# Mutational analysis of an antibody Fv against a DUF5629 domain-containing protein

The surface that this antibody covers on its target, a DUF5629 domain-containing protein from the Pseudomonas syringae group, combines a short stretch of helix with neighbouring strands and loops. It presents aromatic and methionine side chains alongside acidic ones.

Target sequence: MTTTPTTLLAALEATTMLEIDGLHAWDFSLGDELNVECMDGRERKVWRFSKAQVDAATFDESLQSWVINDGNADHRIICLDAFTPSDEDDSAQD

Starting Fv: VH: EVQLQESGPGLVKPSQSLSLTCTVTGYSITSDHSWNWLRQLPGNKLEWMGYINFKGIIRYNPSLKRRISITRDTSKNQFFLQLNSVTTEDTATYYCARRHQGRAGAFDYWGQGTSVTVSS VL: DIQMTQTTSSLSASLGDRVTISCRASQDIISFLNWYQQKPDGTVKLLIYYAFNLQSGVPSRFSGSGSGTDYSLTISNLDQDDIATYFCQQNFLGPITFGGGTKLEIK

A model of the two together, with the target as the first chain:
């Protein structure tokens, strides 16, 4: 079973890998703000989102991604569970 | 400084359960990161077994998911491994380790390891 | 599952040498690769994260390189303290997996 998307915060607390705007984040943190860091070629890209912005994020069912606004633009976040894909965890419940 | 230390019996009989404790000092297991069990089997085979993360979310290696249980006691800042129905193939050195939430998921702190032998 | 392969299981070198330890992934892991040192007493420490970054406290004579499926750890100016087994580890997809290790001996 994939992550049940109740809120972006809940998804981030469970995620082991995230993508933002098509880039895989090698570093992210959930503190007072959500900080996400990617490499786009040689360019380091950093996003910062307030807790209010994280709480306002909505899930787009058609693209299976979260939409979060940084005050200027929408960004897309995909939360991945890289270790135990949910479709196969029925054996763990036994 | 963050420190992890494994403890538990070094000898377990086949068909019984292996139970280990990881005691963490210098960092709360509820603050961040995931708190992992690994083992090193003969031939330098490092195997990730599973984790419990700072929110209590649990994930297991599919290879072990029918036999493994990971729990924690946040008041003692400890997390636990139980591996059921062990065989001699479970003889290994067992490690607990913190996996950083970022930093490409690197295991940045390890316990010293504890040797467990499964033998009649 | 992503298989991590270190084809050289042991190598022997002299003090002061430069050695390169290889690690290959069964699929592109986009630099989500970490390197560890395991000393003979069994203690393990992180050397390199995200293929290139030195962990705090690790000497600069350790470096990482690679991309895609092929990664390397280079140890320059080998020291007695470098007697160890070196492991790569992927954190991209599926269960976390490690390479089989490369044991370094110094003569």
């Amino acid at each position: 079973m994939t992550t049940t998307p109740t809120t972006l915060l809940a998804a981030l607390e469970a995620t082991t890998m995230l993508e933002i705007d098509g880039l895989h984040a090698w570093d992210f943190s959930l503190g007072d703000e959500l900080n996400v860091e990617c490499m786009d070629g040689r360019e380091r890209k950093v996003w910062r989102f307030s807790k209010a912005q994280v709480d306002a994020a909505t899930f787009d069912e058609s693209l299976q991604s979260w939409v979060i606004n940084d005050g200027n633009a929408d960004h897309r976040i995909i939360c991945l569970d890289a270790f135990t894909p949910s479709d196969e965890d029925d054996s763990a419940q036994d | 400084e963050v420190q992890l230390q494994e403890s538990g019996p070094g000898l377990v009989k086949p068909s019984q359960s292996l139970s280990l404790t990881c005691t963490v000092t210098g960092y709360s297991i509820t603050s961040d990161h995931s708190w992992n069990w690994l083992r090193q089997l003969p031939g330098n085979k490092l195997e990730w077994m599973g984790y419990i993360n700072f929110k209590g979310i649990i994930r297991y290696n599919p290879s072990l998911k029918r036999r493994i249980s990971i729990t924690r006691d946040t008041s003692k800042n400890q997390f636990f491994l139980q591996l059921n129905s062990v065989t001699t193939e479970d003889t290994a050195t067992y490690y607990c380790a913190r996996r950083h939430q970022g930093r490409a998921g690197a295991f940045d702190y390890w316990g010293q390891g504890t040797s467990v032998t499964v033998s009649s | 599952d992503i298989q991590m392969t270190q084809t050289t299981s042991s190598l022997s070198a002299s003090l002061g040498d430069r050695v390169t330890i290889s690690c290959r992934a069964s699929q592109d892991i986009i630099s989500f690769l970490n390197w560890y040192q395991q000393k003979p007493d069994g203690t393990v420490k992180l050397l390199i994260y995200y293929a290139f970054n030195l962990q705090s406290g690790v000497p600069s004579r350790f470096s990482g390189s690679g991309s895609g499926t092929d990664y390397s750890l280079t140890i320059s100016n080998l020291d007695q303290d470098d007697i160890a087994t070196y492991f790569c580890q992927q954190n991209f997809l599926g269960p976390i997996t490690f390479g089989g290790g490369t044991k370094l001996e110094i003569k």

All structures are computed, and every statement about binding rests on a prediction for the interface rather than on a measurement. HC and LC mark the binder's heavy and light chains, residues without a prefix belong to the target, and numbering is sequential along each chain. Each design is made from, and compared with, the best so far, called the template; initially this is the starting Fv.

1. With HC Arg103Trp, LC Phe32Arg and LC Tyr50Phe, the design ranks far worse. In the template, HC Arg103 forms a backbone hydrogen bond with Trp26, LC Phe32 lies against Met17, His24, Ala25 and Trp26, and LC Tyr50 covers Trp26 and Met39. The mutant cannot be placed reliably. Putting a charge into this largely nonpolar patch is a plausible cause, although no mutation is isolated.

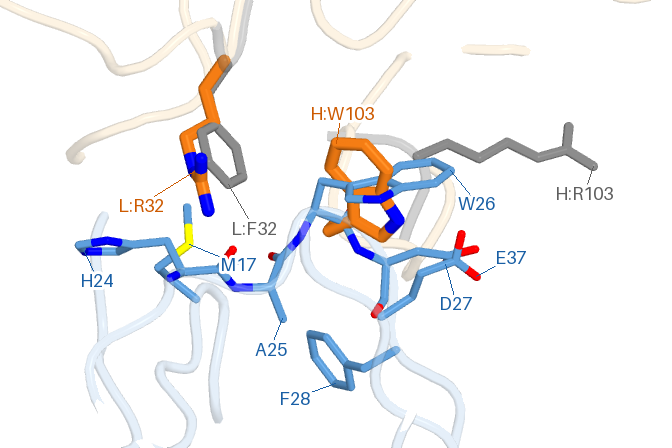
LC Phe32Arg and HC Arg103Trp near Met17, His24 and Trp26, with old side chains gray, new ones orange and target residues blue. Only one of the repeated predictions is pictured each time, with dashes for its possible hydrogen bonds; a bond that most other predictions lack is treated as absent in the text.

2. HC Phe54Ile, HC Ile57Thr and LC Tyr50Glu send computed binding sharply down. The original HC residues rest on Glu13 and Ala14 in the helix, and LC Tyr50 on Trp26 and Met39. No dependable binding mode remains, perhaps because both patches lose nonpolar cover.

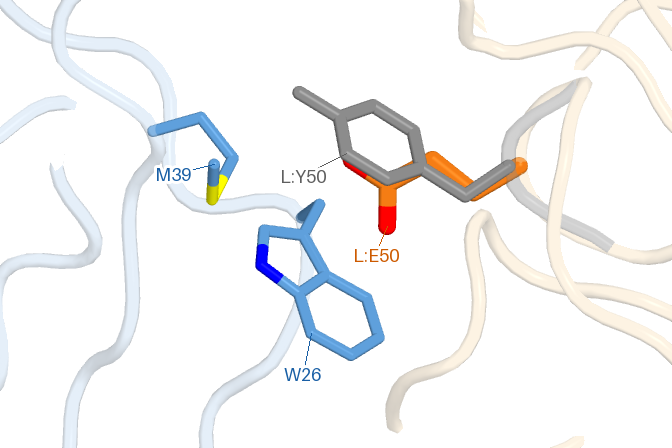
LC Tyr50Glu beside target Trp26 and Met39.

3. HC Lys55Arg alone makes the modelled interaction much weaker. The lysine lies along Glu13 and forms a salt bridge with it, whereas the mutant's placement is uncertain. Arginine keeps the positive charge, so the contacts do not explain the loss.

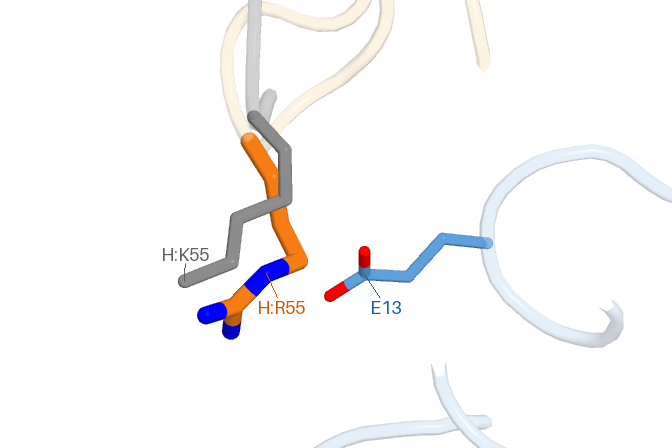
HC Lys55Arg beside target Glu13.

4. LC Gly94Trp is expected to hurt greatly. The glycine only grazes Ala82 and Phe83, and its replacement leaves no credible model of the complex. This CDR-L3 conformation may lack room for an indole ring, or may need backbone angles that favor glycine.

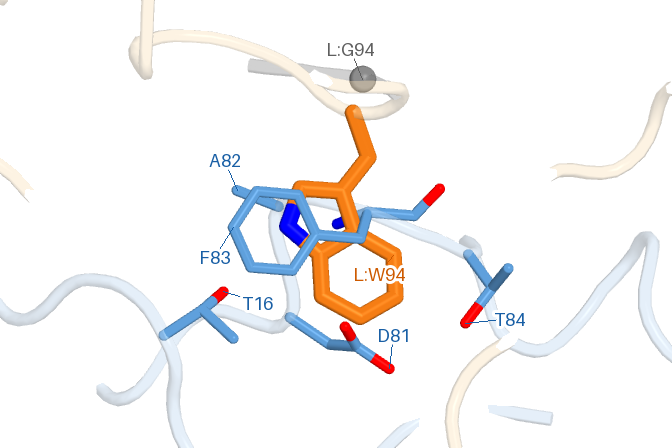
LC Gly94Trp near target Asp81, Ala82 and Phe83.

5. With HC Tyr51Glu, HC Arg99Met and LC Ile96Leu, the modelled interface deteriorates severely. HC Tyr51 originally sits against Thr16, while HC Arg99 and LC Ile96 brush Thr16 and Phe83, respectively. The new contacts cannot be assigned, but losing a ring and adding net negative charge may both suit this partly acidic surface poorly.

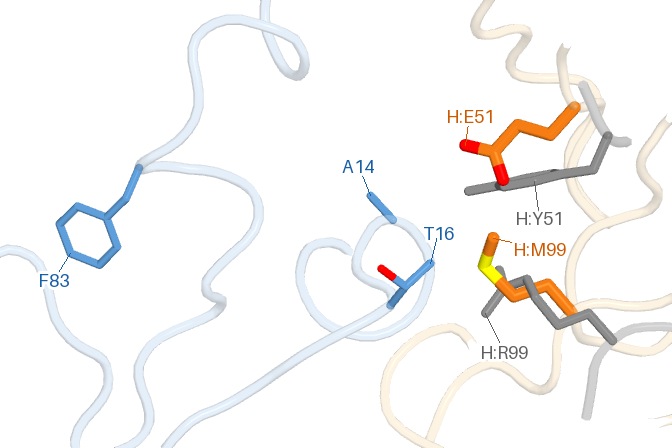
HC Tyr51Glu and HC Arg99Met near target Ala14, Thr16 and Phe83.

6. The combination of HC Arg59Ser, LC Tyr49Phe and LC Tyr50Lys ranks much worse. In the template, HC Arg59 forms a salt bridge with Asp81, and both tyrosines meet Trp26. Serine cannot supply the charge, nor lysine the aromatic face, and either loss could explain why the Fv has no clear position.

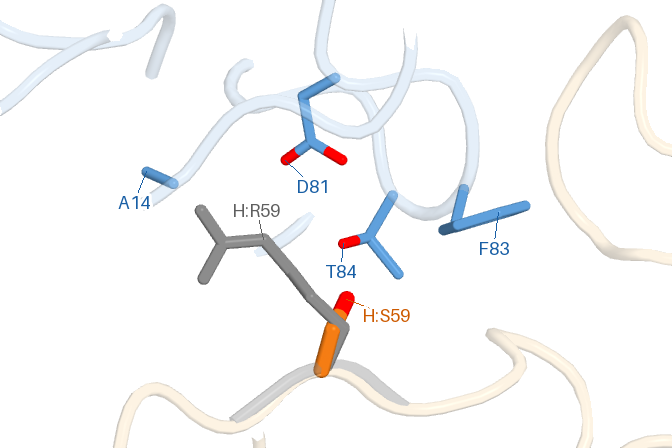
HC Arg59Ser near target Asp81 and Phe83.

7. After HC Lys55Thr, HC Gln101Trp and LC Leu93Phe, computed binding goes down steeply. The original residues respectively pair with Glu13, lie against Phe28 and skim Ala82. The mutant's orientation is unresolved, and removal of the salt bridge cannot be separated from the added aromatic bulk.

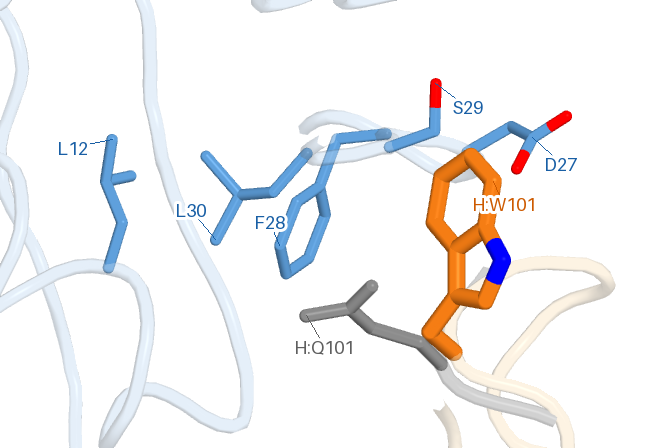
HC Gln101Trp near target Leu12, Phe28 and Leu30.

8. HC Ile57Asn weakens the modelled interaction greatly. Isoleucine covers Ala14, while the asparagine design yields no trustworthy complex. A polar amide is a poor partner for alanine's methyl group, which suggests that this small hydrophobic contact matters.

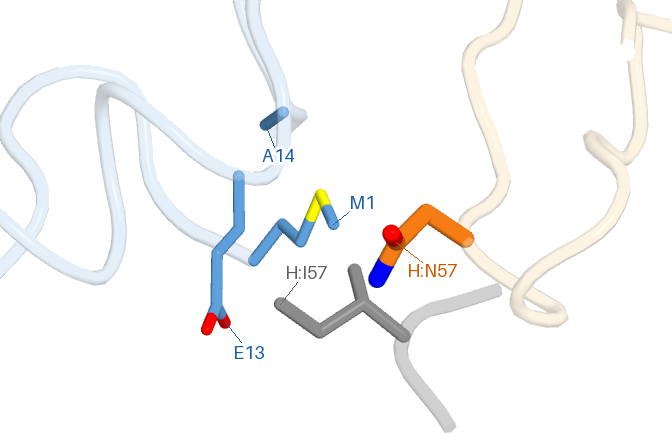
HC Ile57Asn near target Glu13 and Ala14.

9. LC Gly94Val ranks far worse. Glycine's faint contact with Ala82 and Phe83 again gives way to an ill-defined complex. Since valine is much smaller than tryptophan, backbone geometry or very tight spacing seems a likelier constraint than large bulk alone.

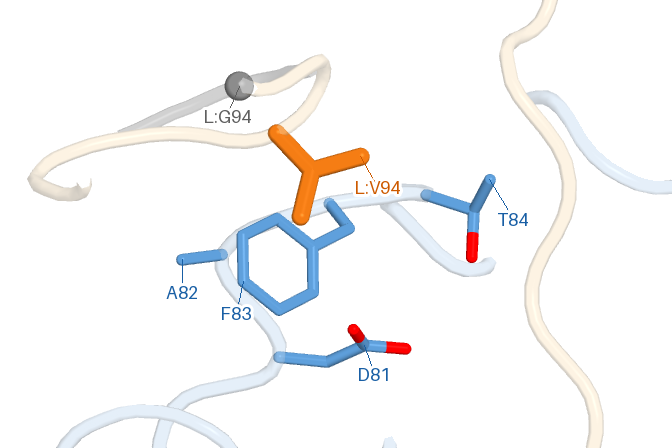
LC Gly94Val beside target Ala82 and Phe83.

10. Together, LC Tyr50His, LC Leu93Ile and LC Gly94Asn are expected to hurt substantially. They shrink the ring facing Trp26 and Met39 and alter the loop that skirts Ala82 and Phe83. No reliable arrangement emerges; the glycine substitution is a suspect, given designs 4 and 9.

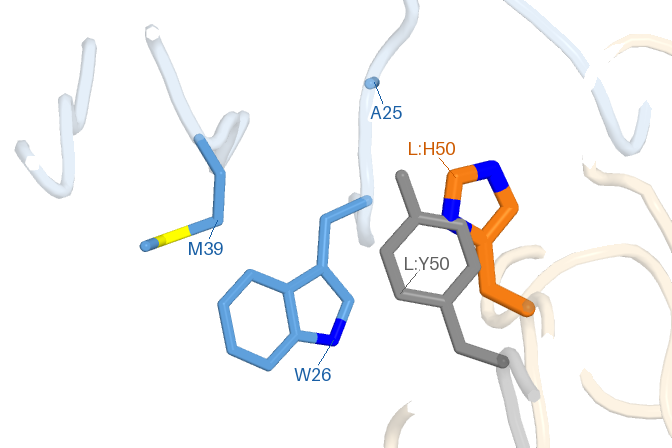
LC Tyr50His near target Ala25, Trp26 and Met39.

11. HC Arg103His leaves computed binding about the same and is not kept. Histidine preserves the backbone-to-backbone hydrogen bond with Trp26, and its backbone also bonds to Asp27. The position appears to act mainly through its main chain, which would explain the tolerance.

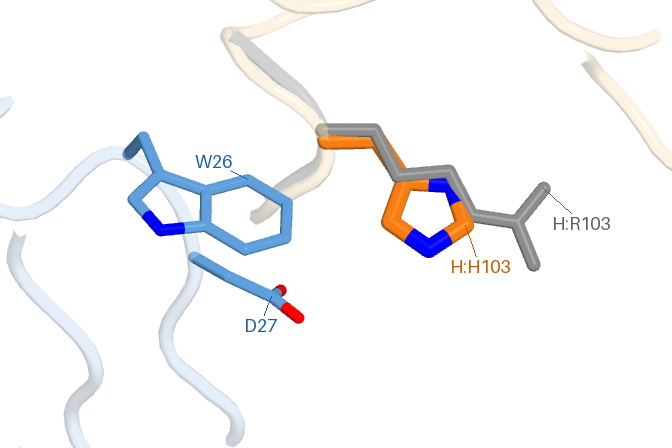
HC Arg103His beside target Trp26 and Asp27.

12. With HC Tyr60Met, HC Arg99Val and HC Gly102Asn, the modelled interface deteriorates sharply. In the template, HC Tyr60 has no persistent target contact, HC Arg99 just reaches Thr16, and HC Gly102 runs lightly along Trp26, Asp27 and Phe28. These marginal contacts hardly explain why the mutant cannot be positioned; altered loop shape is one possibility.

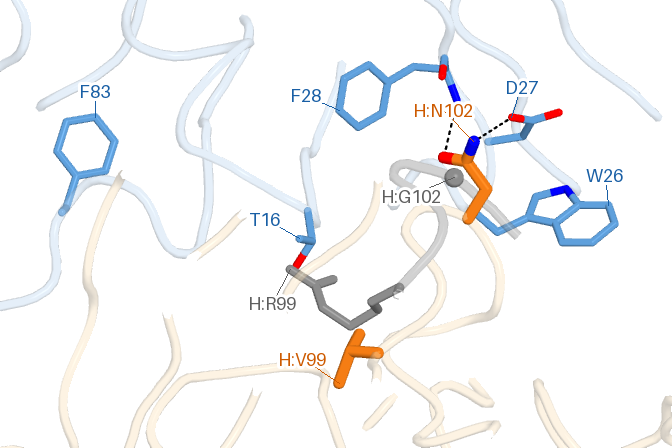
HC Gly102Asn and HC Arg99Val near target Thr16, Trp26, Asp27 and Phe28.

13. LC Pro95Gly improves the modelled interface, and this design becomes the template. Proline only brushes Phe83, whereas glycine forms a backbone-to-backbone hydrogen bond with Ala82. The Fv also shifts on the target, and LC Leu93 comes to rest against Leu80. Replacing proline frees the backbone and supplies an amide hydrogen, which probably lets CDR-L3 fit the target loop more closely.

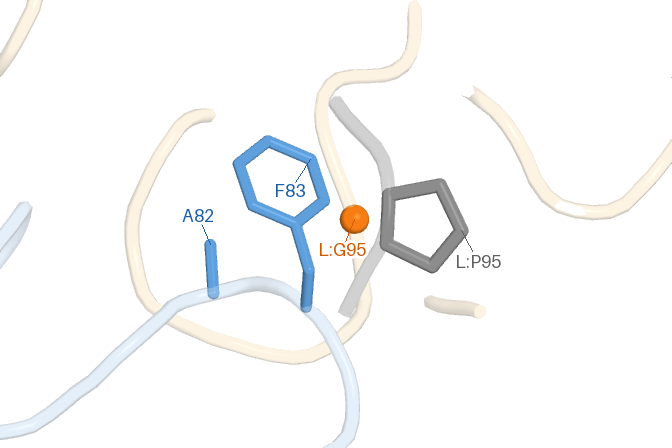
LC Pro95Gly beside target Ala82 and Phe83.

14. HC Tyr51Val, HC Ile57Thr and LC Tyr50Leu give a design that ranks much worse. The replaced residues cover Thr16, Ala14, and Trp26 with Met39, respectively. The resulting complex is poorly defined, possibly because the smaller side chains leave these surfaces incompletely packed.

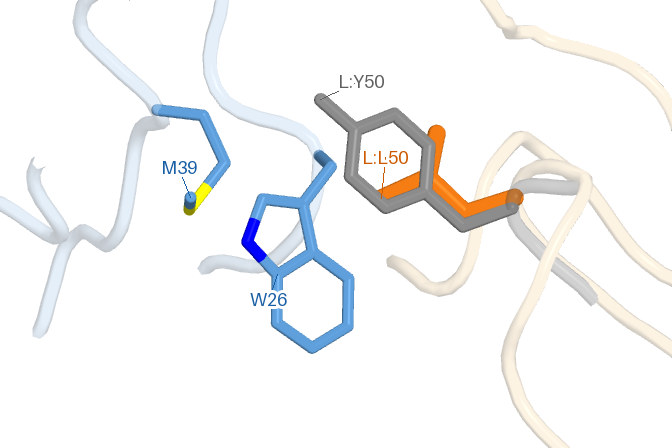
LC Tyr50Leu beside target Trp26 and Met39.

15. With LC Ile30Leu, the ranking is essentially unchanged and the template stays. Both isomers lie against His24, suggesting that this contact is indifferent to where the side chain branches.

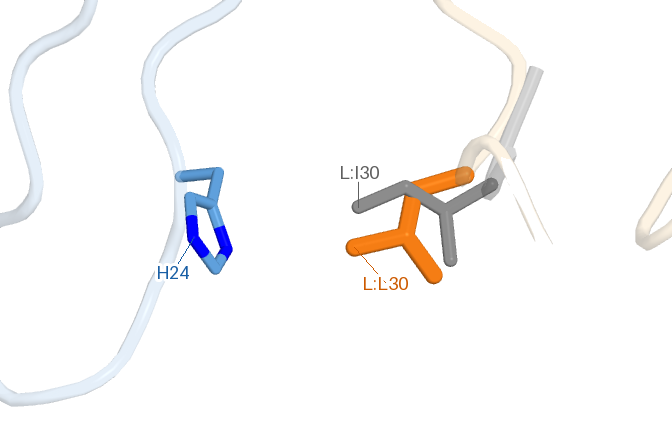
LC Ile30Leu beside target His24.

16. HC Lys55Arg, HC Gln101Arg and LC Asn91Gly make the modelled interaction stronger, and all are carried into the new template. Beforehand, HC Lys55 touches Glu13 but has lost its salt bridge; arginine restores it. HC Arg101 keeps the contact with Phe28 and adds a hydrogen bond to the Leu12 backbone, plausibly through its longer reach. LC Gly91 still grazes Met17 but no longer Ala82. The gain cannot be assigned to any one mutation, and the contrast with design 3 suggests that the effect of HC Lys55Arg depends on the surrounding sequence or binding geometry.

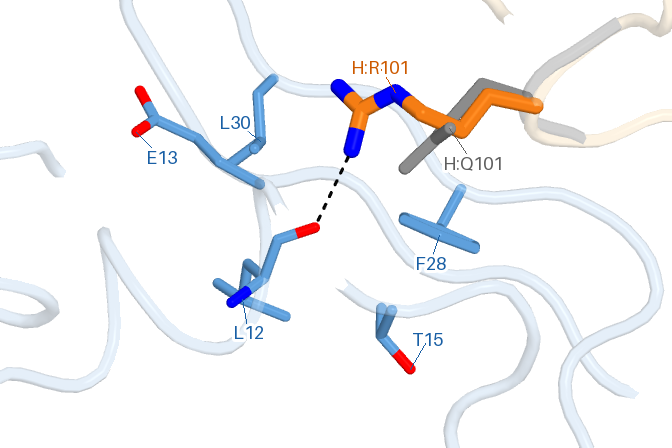
HC Gln101Arg near target Leu12, Glu13 and Phe28.

17. On introducing HC Gly102Asp, computed binding goes down drastically. Glycine passes close to Trp26, Asp27 and Phe28, and the mutant finds no convincing fit. Any side chain here may crowd the strand or distort CDR-H3, consistent with design 12, and aspartate may additionally repel Asp27.

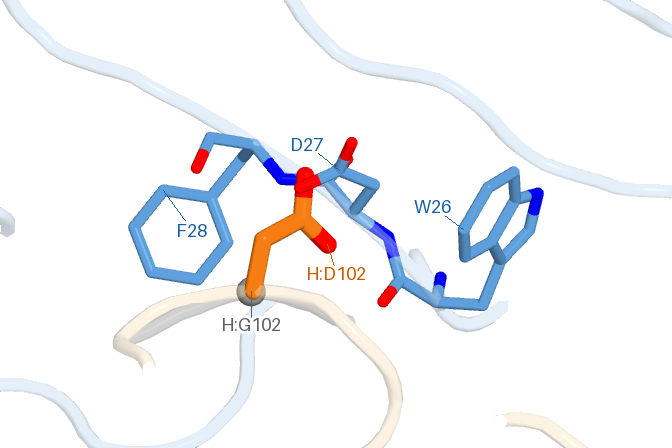
HC Gly102Asp beside target Trp26, Asp27 and Phe28.

18. With HC Ile58Phe, LC Asn53Lys and LC Gly94Asp, the design ranks worse and is not retained. HC Phe58 trades glancing contact with Ser91 and Ala92 for packing against Asp89 and Asp90. LC Lys53 engages Trp26 more fully, and LC Asp94 turns a faint contact with Ala82 into a main-chain hydrogen bond. These apparent gains do not explain the decline, although every design that replaces LC Gly94 ranks below its template.

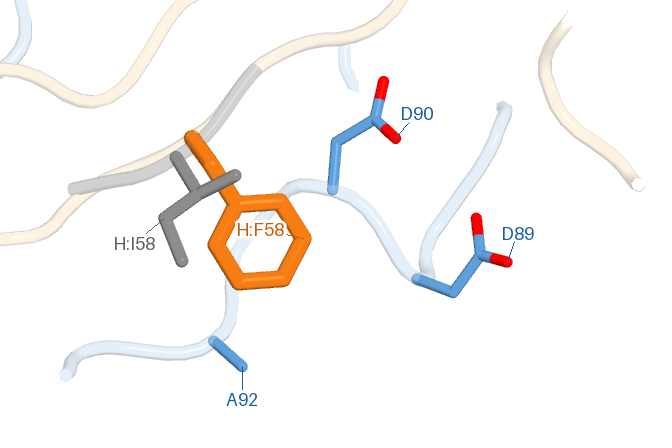
HC Ile58Phe near target Asp89, Asp90 and Ala92.

The best design overall is design 16, which carries HC Lys55Arg, HC Gln101Arg, LC Asn91Gly and LC Pro95Gly. It ranks far better than the starting Fv, and its interface is predicted with moderate confidence.

Final Fv: VH: EVQLQESGPGLVKPSQSLSLTCTVTGYSITSDHSWNWLRQLPGNKLEWMGYINFRGIIRYNPSLKRRISITRDTSKNQFFLQLNSVTTEDTATYYCARRHRGRAGAFDYWGQGTSVTVSS VL: DIQMTQTTSSLSASLGDRVTISCRASQDIISFLNWYQQKPDGTVKLLIYYAFNLQSGVPSRFSGSGSGTDYSLTISNLDQDDIATYFCQQGFLGGITFGGGTKLEIK

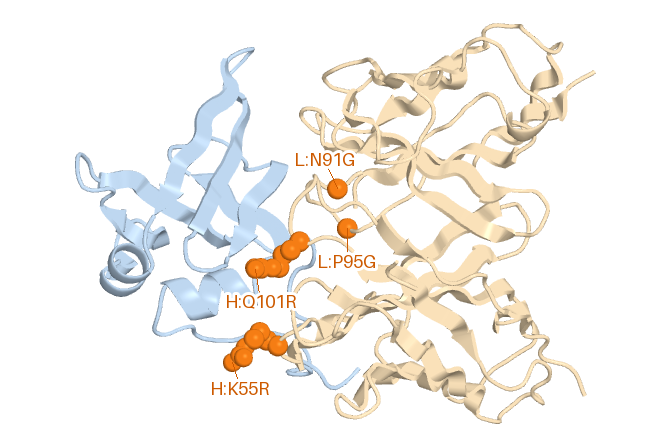
The whole final complex, with the target pale blue, the binder pale orange and side chains that differ from the start as orange spheres.

Against this target, the predictions favor aromatic cover around Trp26, supplied by LC Phe32, LC Tyr49 and LC Tyr50, with LC Phe92 and either isoleucine or leucine at LC position 30 against His24. On and beside the helix, they favor HC Phe54 against Glu13, a hydrophobic HC Ile57 over Ala14, and HC Tyr51 on Thr16. Support for the aromatic residues comes only from modelled contacts and combined mutations. Acidic target residues are met by positive charges: HC Arg55 pairs with Glu13, HC Arg59 with Asp81, and the framework residue HC Lys65 with Asp90.

The predictions also favor close backbone pairing. HC Arg103 and HC Ala104 bond to the Trp26 main chain, with histidine an acceptable replacement for the arginine, while the long donor side chain of HC Arg101 reaches Leu12. LC Gly95, the only improvement isolated by a single mutation, bonds to Ala82, flanked by LC Leu93 on Met17 and Leu80 and by LC Ile96 on Phe83. The models argue against replacing HC Gly102 or LC Gly94, placing a polar residue over Ala14, and, less directly, stripping the aromatic contacts or salt bridges. Even a conservative exchange such as HC Lys55Arg needs to be assessed in the design that will carry it.